User: The target is a PAS domain S-box protein from Halomonas.

Target sequence: MAAHFPSLRRLWHAVEHLLGLGGKARPGDKRFRALLEELPNIAVQGYDRDRRVIYWNEESVLLYGYRTEEAVGRRLEELIIPDAMKADVVRLHSAWLYEGRSIPSGRLVLQDKQGRPVPVYSYHVMFDEFTENPVMFCVDVRIDATVAASSTGVSSRLADTESQLQ

Starting minibinder: MSEEELYKALGKALMLVLKQMLQQVIESGGDPEEPEELLEIIEKFAKAMGDDEESQKIVEAAREAVEAYKRR

Here is the predicted structure of the unmutated complex.
Amino acid sequence: MAAHFPSLRRLWHAVEHLLGLGGKARPGDKRFRALLEELPNIAVQGYDRDRRVIYWNEESVLLYGYRTEEAVGRRLEELIIPDAMKADVVRLHSAWLYEGRSIPSGRLVLQDKQGRPVPVYSYHVMFDEFTENPVMFCVDVRIDATVAASSTGVSSRLADTESQLQ
Amino acid sequence: MSEEELYKALGKALMLVLKQMLQQVIESGGDPEEPEELLEIIEKFAKAMGDDEESQKIVEAAREAVEAYKRR
């Protein structure tokens, strides 16, 4: 049922549990914050204007191999971005901050602390309405390398269409 | 950024990501019940966030997407 996102059923139960403990939780509630920290299979990072880590949850530790205290303060492109992608990531982040060009969600192959490939489906959200400083949140869901390889299905379909028309 | 502001922003980020996930499920054309389950999660998460104006806008956009999908 939740084949795309294996953590959804657990998120449902966690939200129901939180609501059942005597009403709705607020973002500042200790129990709500604990829920956000313990979301299974959902790696969440926050980056400031300079792409320095300001939030790094436990799933990010498991996924990328950097402890939270190791990651906080370091730049995104120095931690999990492969060398070939670093310039693009910096440029895309800057375009979002200053030109409003959001970075679409999609499949990426990032890297862990040992340099091993980490295929993810990554979501990005920019907030600048809450504070004087913008924050980009990245939410990464690990995907199978086989699924990542199959992301070229659009190109294959186009090739099939051209063959039929000839 | 204060700790409280950070966690408020995190909660909203997760709601926006859930809405993006919902859109992807709709676009994939899968099980017609998956979008409704995601919508229920989004609605309950908004209540956990205190049903503020920004959360309600996200819920309404998600509802509209599910309704449009069901009419296809």

All structures and binding effects here are computed, and would need experiments to confirm them.

What does Lys12Arg/Leu14Asp/Glu33Asn do to the binder?

Expert: It is predicted to diminish binding greatly. In the starting binder's first helix, Lys12 rests on target Phe127 and Leu14 on target Leu36, while Glu33, in the second helix, has no lasting contact. The variant cannot be placed reliably, perhaps because Asp14 brings a charge to a hydrophobic surface.

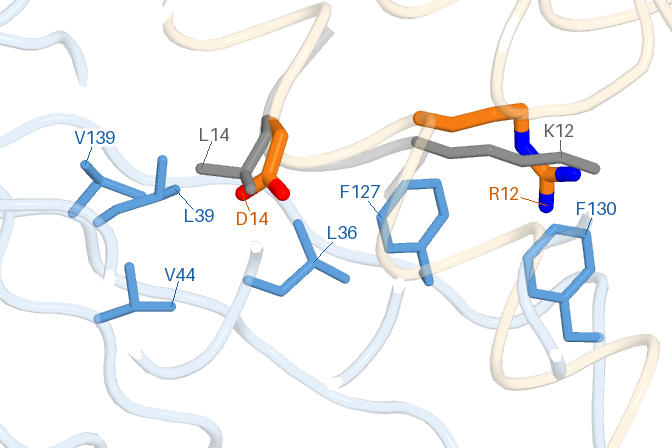
Leu14Asp/Lys12Arg overlaid on the earlier pose near target Leu36 and Phe127, with old side chains gray, new ones orange and target residues blue. Throughout, dashed lines are the polar contacts of just the one model drawn; the text follows the consensus of the predictions, so the two can differ.

User: What about Glu4Asp/Phe45Leu/Ala48Gly?

Expert: Predicted affinity rises, and this becomes the working design. In the second helix, Phe45 sat against target Val15 and Phe32, whereas Leu45 only grazes target Phe32, Leu35 and Leu36. Binder Asp4 and Gly48 make faint contacts, and Lys44 loses its salt bridge to target Glu16. These contacts do not explain the gain.

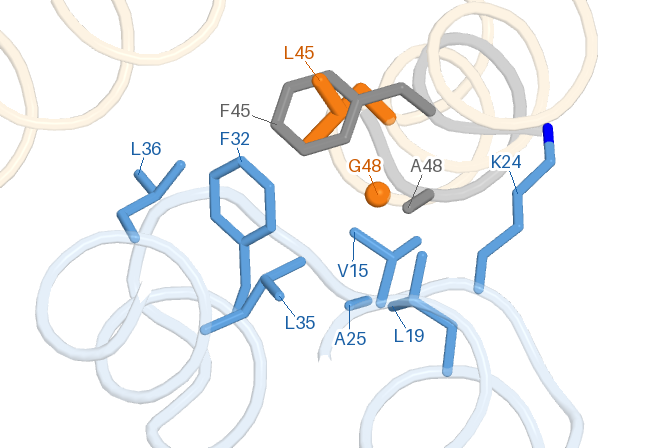
Ala48Gly/Phe45Leu with target Val15, Leu19 and Phe32.

User: How does Leu6Met/Ala9Gly/Glu34Asp compare with that?

Expert: It is predicted to be very damaging. Leu6 spanned target Tyr55 and Phe137, but Met6 keeps only Tyr55. Gly9 hardly reaches target Phe127 and Phe137, which Ala9 lay against, and binder position 34 stays peripheral. Thinner packing on these aromatic rings may be responsible, along with glycine's tendency to loosen helices.

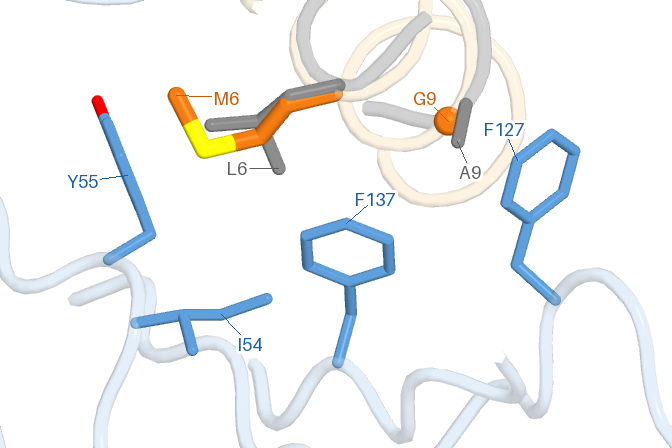
Leu6Met/Ala9Gly beside target Tyr55, Phe127 and Phe137.

User: And Asp4Leu/Ala9Val/Asp51Gly?

Expert: Predicted affinity falls steeply. Val9 still meets target Phe127 and Phe137, while binder position 4 and loop position 51 lose their light contacts. The binder shifts, breaking Glu3's salt bridge to target Arg33 and taking Leu6 off target Tyr55. Valine branches close to the backbone and may fit this helix poorly.

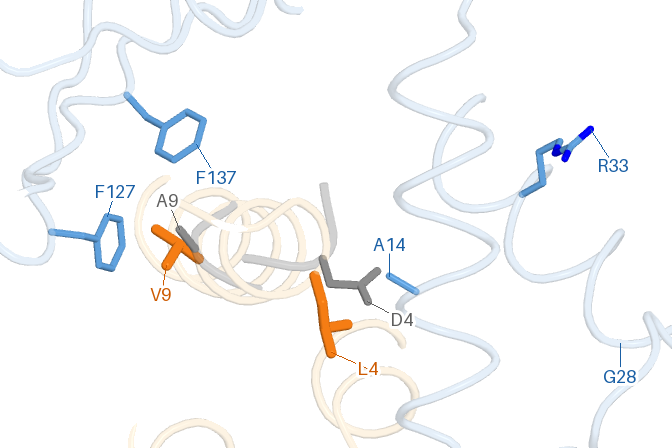
Ala9Val/Asp4Leu with target Arg33, Phe127 and Phe137.

User: What happens with Ile41Arg/Gly48Ala?

Expert: The pair is predicted to diminish binding. Ile41, in the second helix, nestles against Leu11 and Trp12 of a target helix, and Arg41 retains only Trp12. Binder position 48 makes glancing contacts either way. A charged side chain probably suits the nonpolar patch less well than isoleucine.

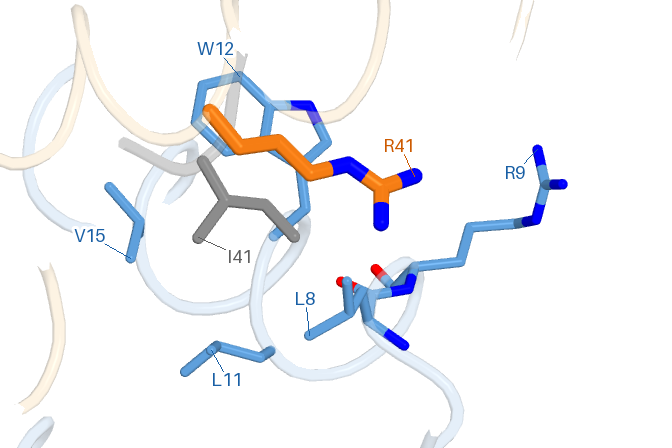
Ile41Arg near target Leu11 and Trp12.

User: How about Glu40Asp/Ile41Lys?

Expert: Predicted affinity falls sharply. Both original residues leaned on target Trp12, with Ile41 also reaching target Leu11, and the variant has no dependable binding position. Charge at binder position 41 is again a suspect, though shortening Glu40 may contribute.

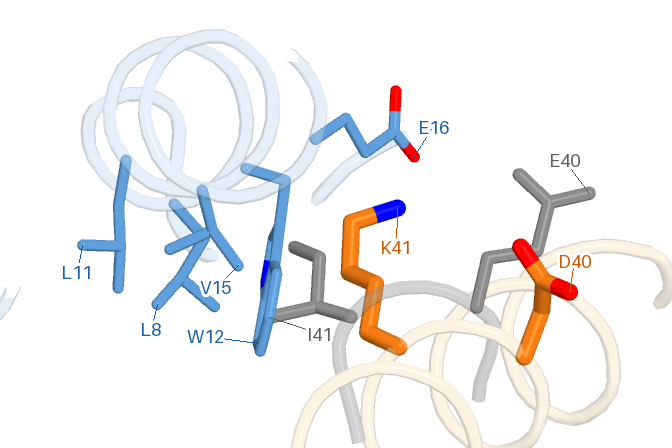
Ile41Lys/Glu40Asp with target Leu11, Trp12 and Val15.

User: What is the effect of Asp4Asn/Leu10Arg/Glu34Arg?

Expert: This design is predicted to be severely damaging, and no convincing complex emerges. Binder Asp4 and Glu34 were marginal, but Leu10 sat among target Leu36, Tyr55 and Phe137. Burying arginine in that hydrophobic cluster is the likeliest cost.

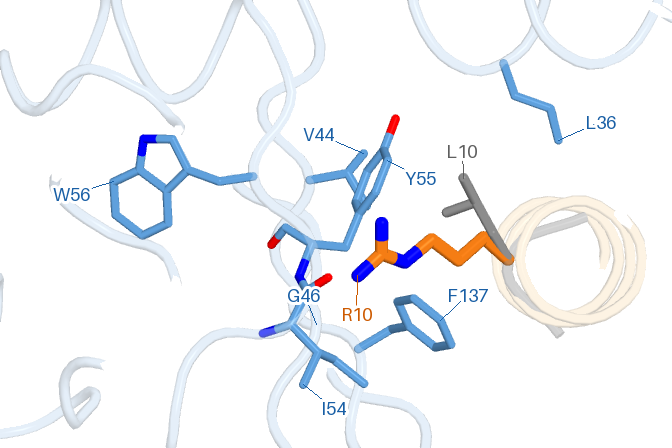
Leu10Arg laid onto the earlier pose among target Leu36, Tyr55 and Phe137.

User: And Lys12Arg/Leu16Phe/Gln24Tyr?

Expert: It is predicted to diminish binding substantially, leaving the binder's placement uncertain. Binder Lys12 and Leu16 covered target Phe127, with Leu16 also on target Val125. Gln24 hydrogen-bonded to target Ser105, Tyr121 and Tyr123. Its amide can both donate and accept hydrogen bonds, in a geometry that bulky tyrosine probably cannot copy.

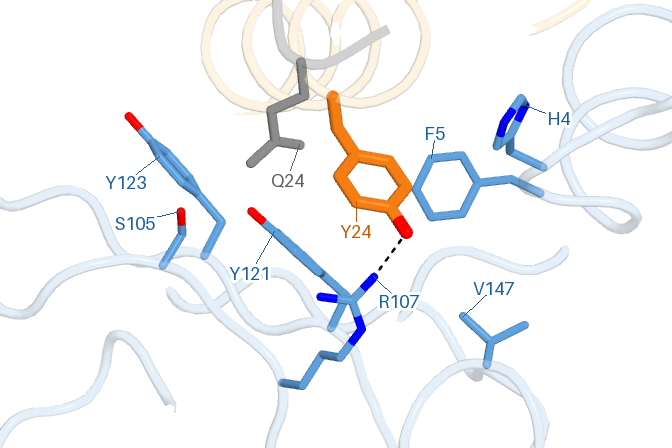
Gln24Tyr beside target Ser105, Tyr121 and Tyr123.

User: What does Leu38Arg/Glu40Gly do?

Expert: Predicted affinity falls. Leu38 lay against target Leu8, whereas Arg38 meets target Trp12 and comes close to target Arg9. Gly40 gives up the glutamate's contact with that tryptophan, and the binder shifts, moving Ile41 from target Leu11 to Val15. Repulsion between the arginines and a more flexible second helix could both matter.

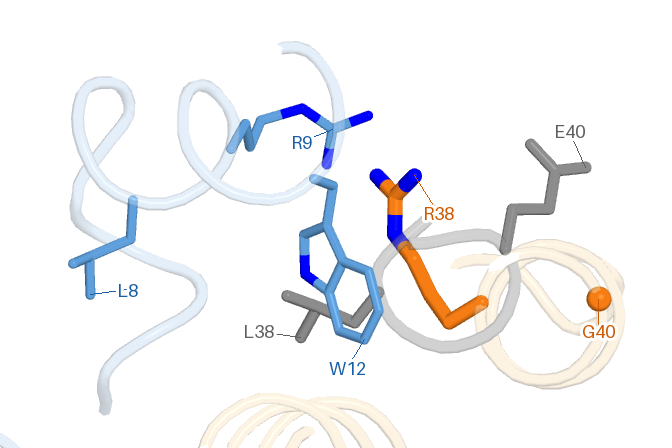
Leu38Arg/Glu40Gly with target Leu8, Arg9 and Trp12.

User: How does Asp4Phe/Leu10Phe/Ala13Phe fare?

Expert: It is predicted to be highly damaging, with no trustworthy bound arrangement. Binder Asp4 only skimmed the target, but Leu10 and Ala13 already pressed on target Phe137 and neighboring side chains. Phenylalanine matches that surface chemically, so lack of room is the more plausible problem.

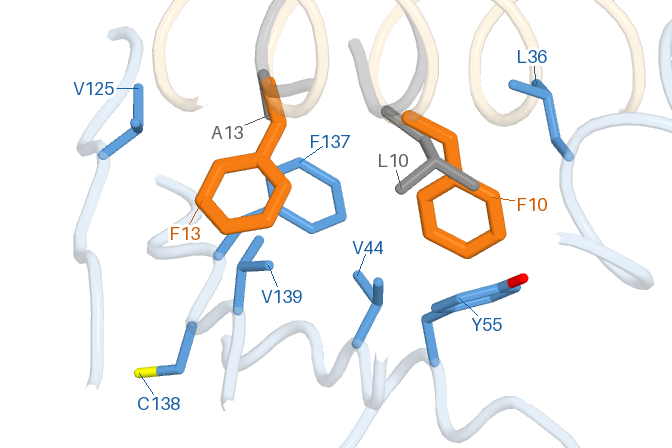
Leu10Phe/Ala13Phe superimposed on the earlier pose near target Tyr55, Val125 and Phe137.

User: What about Tyr7Gln/Lys8Asp/Leu10Ile?

Expert: Predicted affinity falls a long way, and the new contacts cannot be assigned reliably. Tyr7 lay against target Arg33, Leu36 and Tyr55 and hydrogen-bonded to target Glu37, while Lys8 touched target Pro27. Removing the tyrosine ring may be costly, as may reshaping binder Leu10 within its hydrophobic cluster.

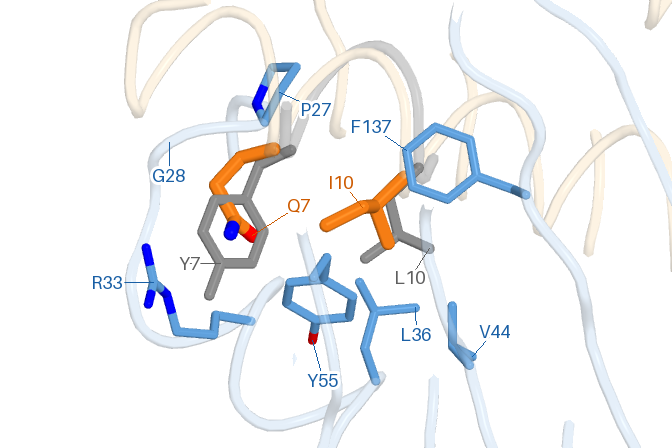
Tyr7Gln/Leu10Ile with target Arg33, Leu36 and Tyr55.

User: And Lys8Tyr/Glu40Leu/Lys44Arg?

Expert: This is predicted to boost binding and becomes the working design. The partners stay the same: Tyr8 meets target Pro27, Leu40 target Trp12, and Arg44 target Trp12 and Val15. Elsewhere, Ala13 gains target Val125 and Leu10 loses target Leu36. Aromatic rings stack well on proline, and leucine offers tryptophan more nonpolar surface than glutamate does, so better matching may explain the gain.

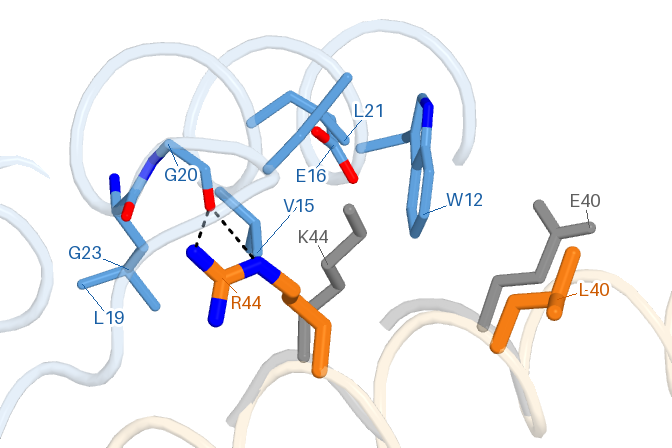
Lys44Arg/Glu40Leu beside target Trp12, Val15 and Leu19.

User: What comes of Asp4Gln/Ala13Tyr/Val17Leu?

Expert: It is predicted to diminish binding severely, and the modelled complex is unreliable. In the working design, Asp4 forms a salt bridge with target Arg33, Ala13 fits against target Val125, Phe127 and Phe137, and Val17 against target Tyr123 and Val139. Glutamine removes the charge, and the larger residues at 13 and 17 may crowd the target's strands.

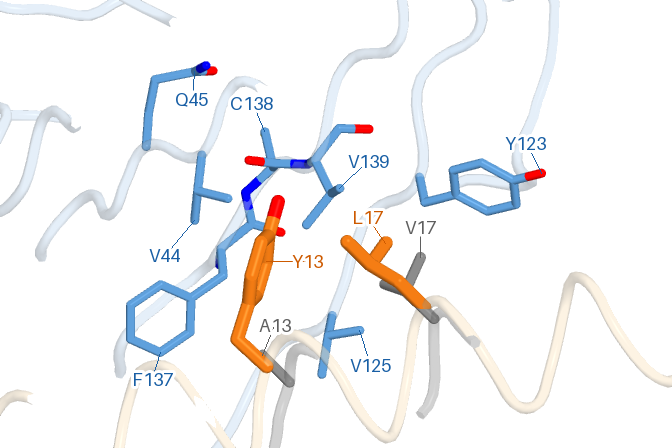
Ala13Tyr/Val17Leu overlaid on the earlier pose near target Tyr123, Val125 and Phe137.

User: How about Leu10Ala/Gln20Arg/Met21Arg?

Expert: The combination is predicted to be advantageous and is carried forward. Ala10 still touches target Tyr55 and Phe137, and Arg20 keeps glutamine's contact with target Tyr123. Arg21 retains target Phe5 but loses target Pro6 and Tyr123. Binder Leu6, Leu18 and Glu34 gain target Ile54, Phe5 and Leu8, respectively, although other contacts lapse. A smaller residue at 10 may let the helix settle differently, but its effect is not isolated.

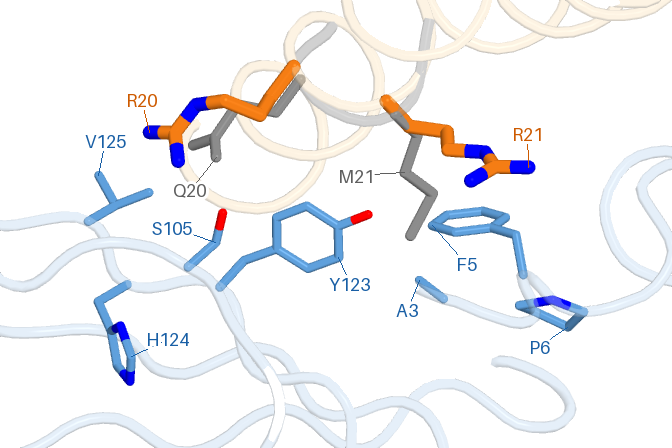
Met21Arg/Gln20Arg with target Phe5, Pro6 and Tyr123.

User: What does Ala9Leu/Gln23Glu do?

Expert: Predicted affinity rises, making this the working design. Leu9 keeps alanine's contacts with target Phe127 and Phe137 and also reaches target Val135. Binder Gln24 regains its packing against target Tyr123, while position 23 has no steady partner before or after. Leucine is the likelier contributor, being longer and better suited to a helix than the earlier valine.

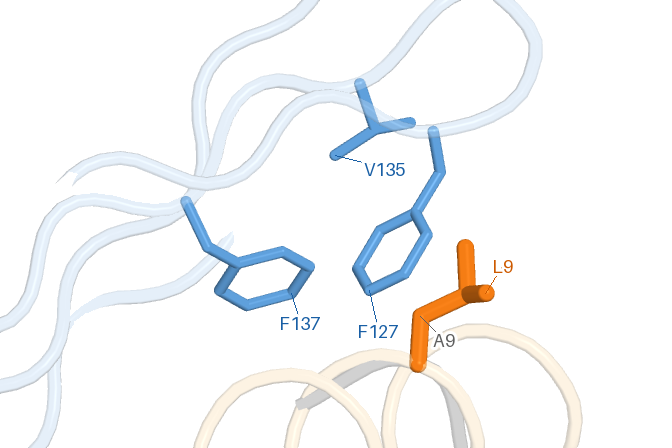
Ala9Leu among target Phe127, Val135 and Phe137.

User: And Arg20Lys/Ile41Arg/Gly48Ala?

Expert: That is predicted to be very damaging. Lys20 stays on target Tyr123, but Arg41 loses isoleucine's hold on target Leu8, Leu11 and Trp12. Ala48 lacks the backbone hydrogen bond that Gly48 now makes to target Arg26, and the binder shifts, pulling Leu18 off target Phe5 and Leu11. The second helix seems to lose its anchoring.

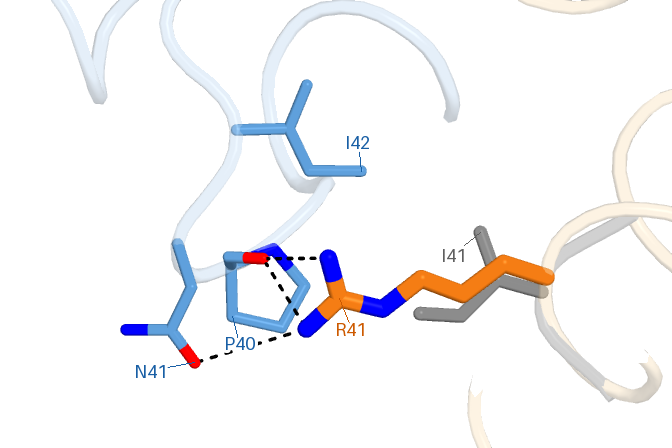
Ile41Arg, with the old binder laid onto the new pose, and target Pro40, Asn41 and Ile42.

User: What happens with Leu9Pro/Gly11Lys/Glu37Lys?

Expert: Predicted affinity falls heavily, and no clear binding mode remains. Proline removes the leucine that covered target Phe127, Val135 and Phe137, and probably distorts the first helix. Gly11 lay just beside target Phe32 and Leu36, where lysine may not fit. Binder Glu37 only brushed target Leu8.

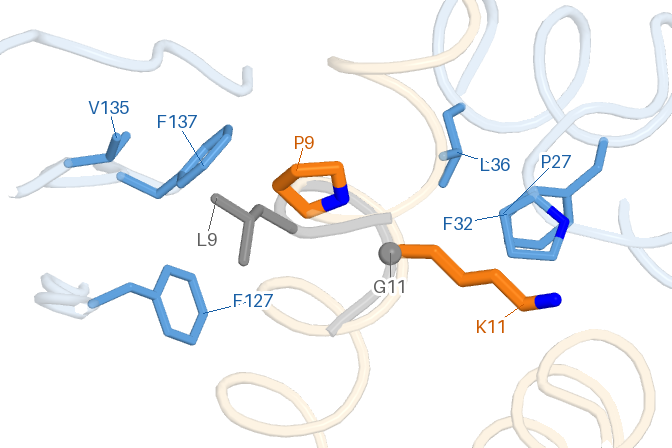
Leu9Pro/Gly11Lys placed on the earlier pose near target Phe32, Leu36 and Phe127.

User: How does Glu3Leu/Ala10Glu/Arg44Val compare?

Expert: It is predicted to diminish binding greatly. Leu3 loses the salt bridge to target Arg33, and Tyr7 its hydrogen bond to target Glu37. Glu10 hydrogen-bonds to target Tyr55 but lies against target Leu36 and Val44, probably a costly place for a charge. Binder Val44 keeps target Val15 while trading target Trp12 and Leu19 for Leu18 and Leu35.

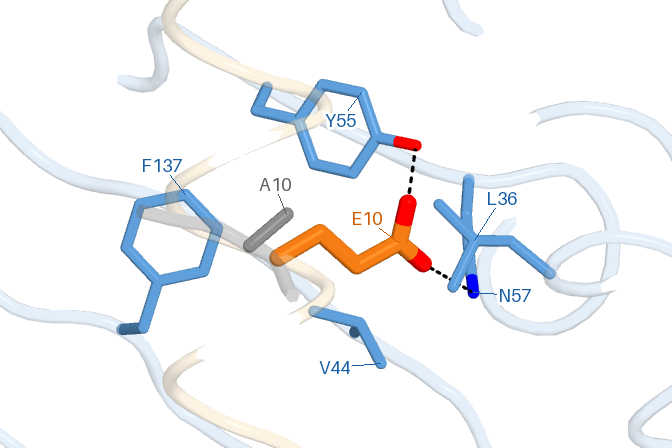
Ala10Glu with target Leu36, Val44 and Tyr55.

User: Which design is best overall, and what does this target want?

Expert: The best is the working design that took on Ala9Leu/Gln23Glu, with predicted affinity far above the start. It also carries Glu4Asp/Phe45Leu/Ala48Gly, Lys8Tyr/Glu40Leu/Lys44Arg and Leu10Ala/Gln20Arg/Met21Arg.

Final sequence: MSEDELYYLAGKALMLVLKRRLEQVIESGGDPEEPEELLLIIERLAKGMGDDEESQKIVEAAREAVEAYKRR

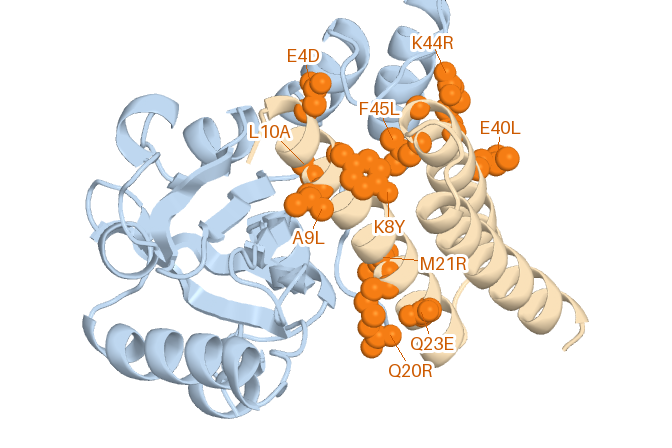
The whole final complex, with the target pale blue, the binder pale orange and side chains that differ from the start as orange spheres.

The predictions favor a first helix with a closely fitted nonpolar face against the target's strands, around Tyr55, Tyr123, Phe127 and Phe137. That means leucine at binder positions 6, 9 and 16, small residues at 10 and 13, and valine at 17. Polar contacts flank this face: acidic residues at 3 and 4 for target Arg33, Tyr7 for target Glu37, and Gln24 for target Ser105, Tyr121 and Tyr123.

On the second helix, they favor hydrophobic residues at 38 and 41 against the target helix bearing Leu8, Leu11 and Trp12, a long side chain such as arginine at 44, and glycine at 48 beside target Arg26.

Because the substitutions come in groups, these individual preferences are inferences. The predictions argue against charges at binder positions 10, 14, 38 and 41, aromatic bulk at 10, 13 and 24, and glycine, valine or proline at 9.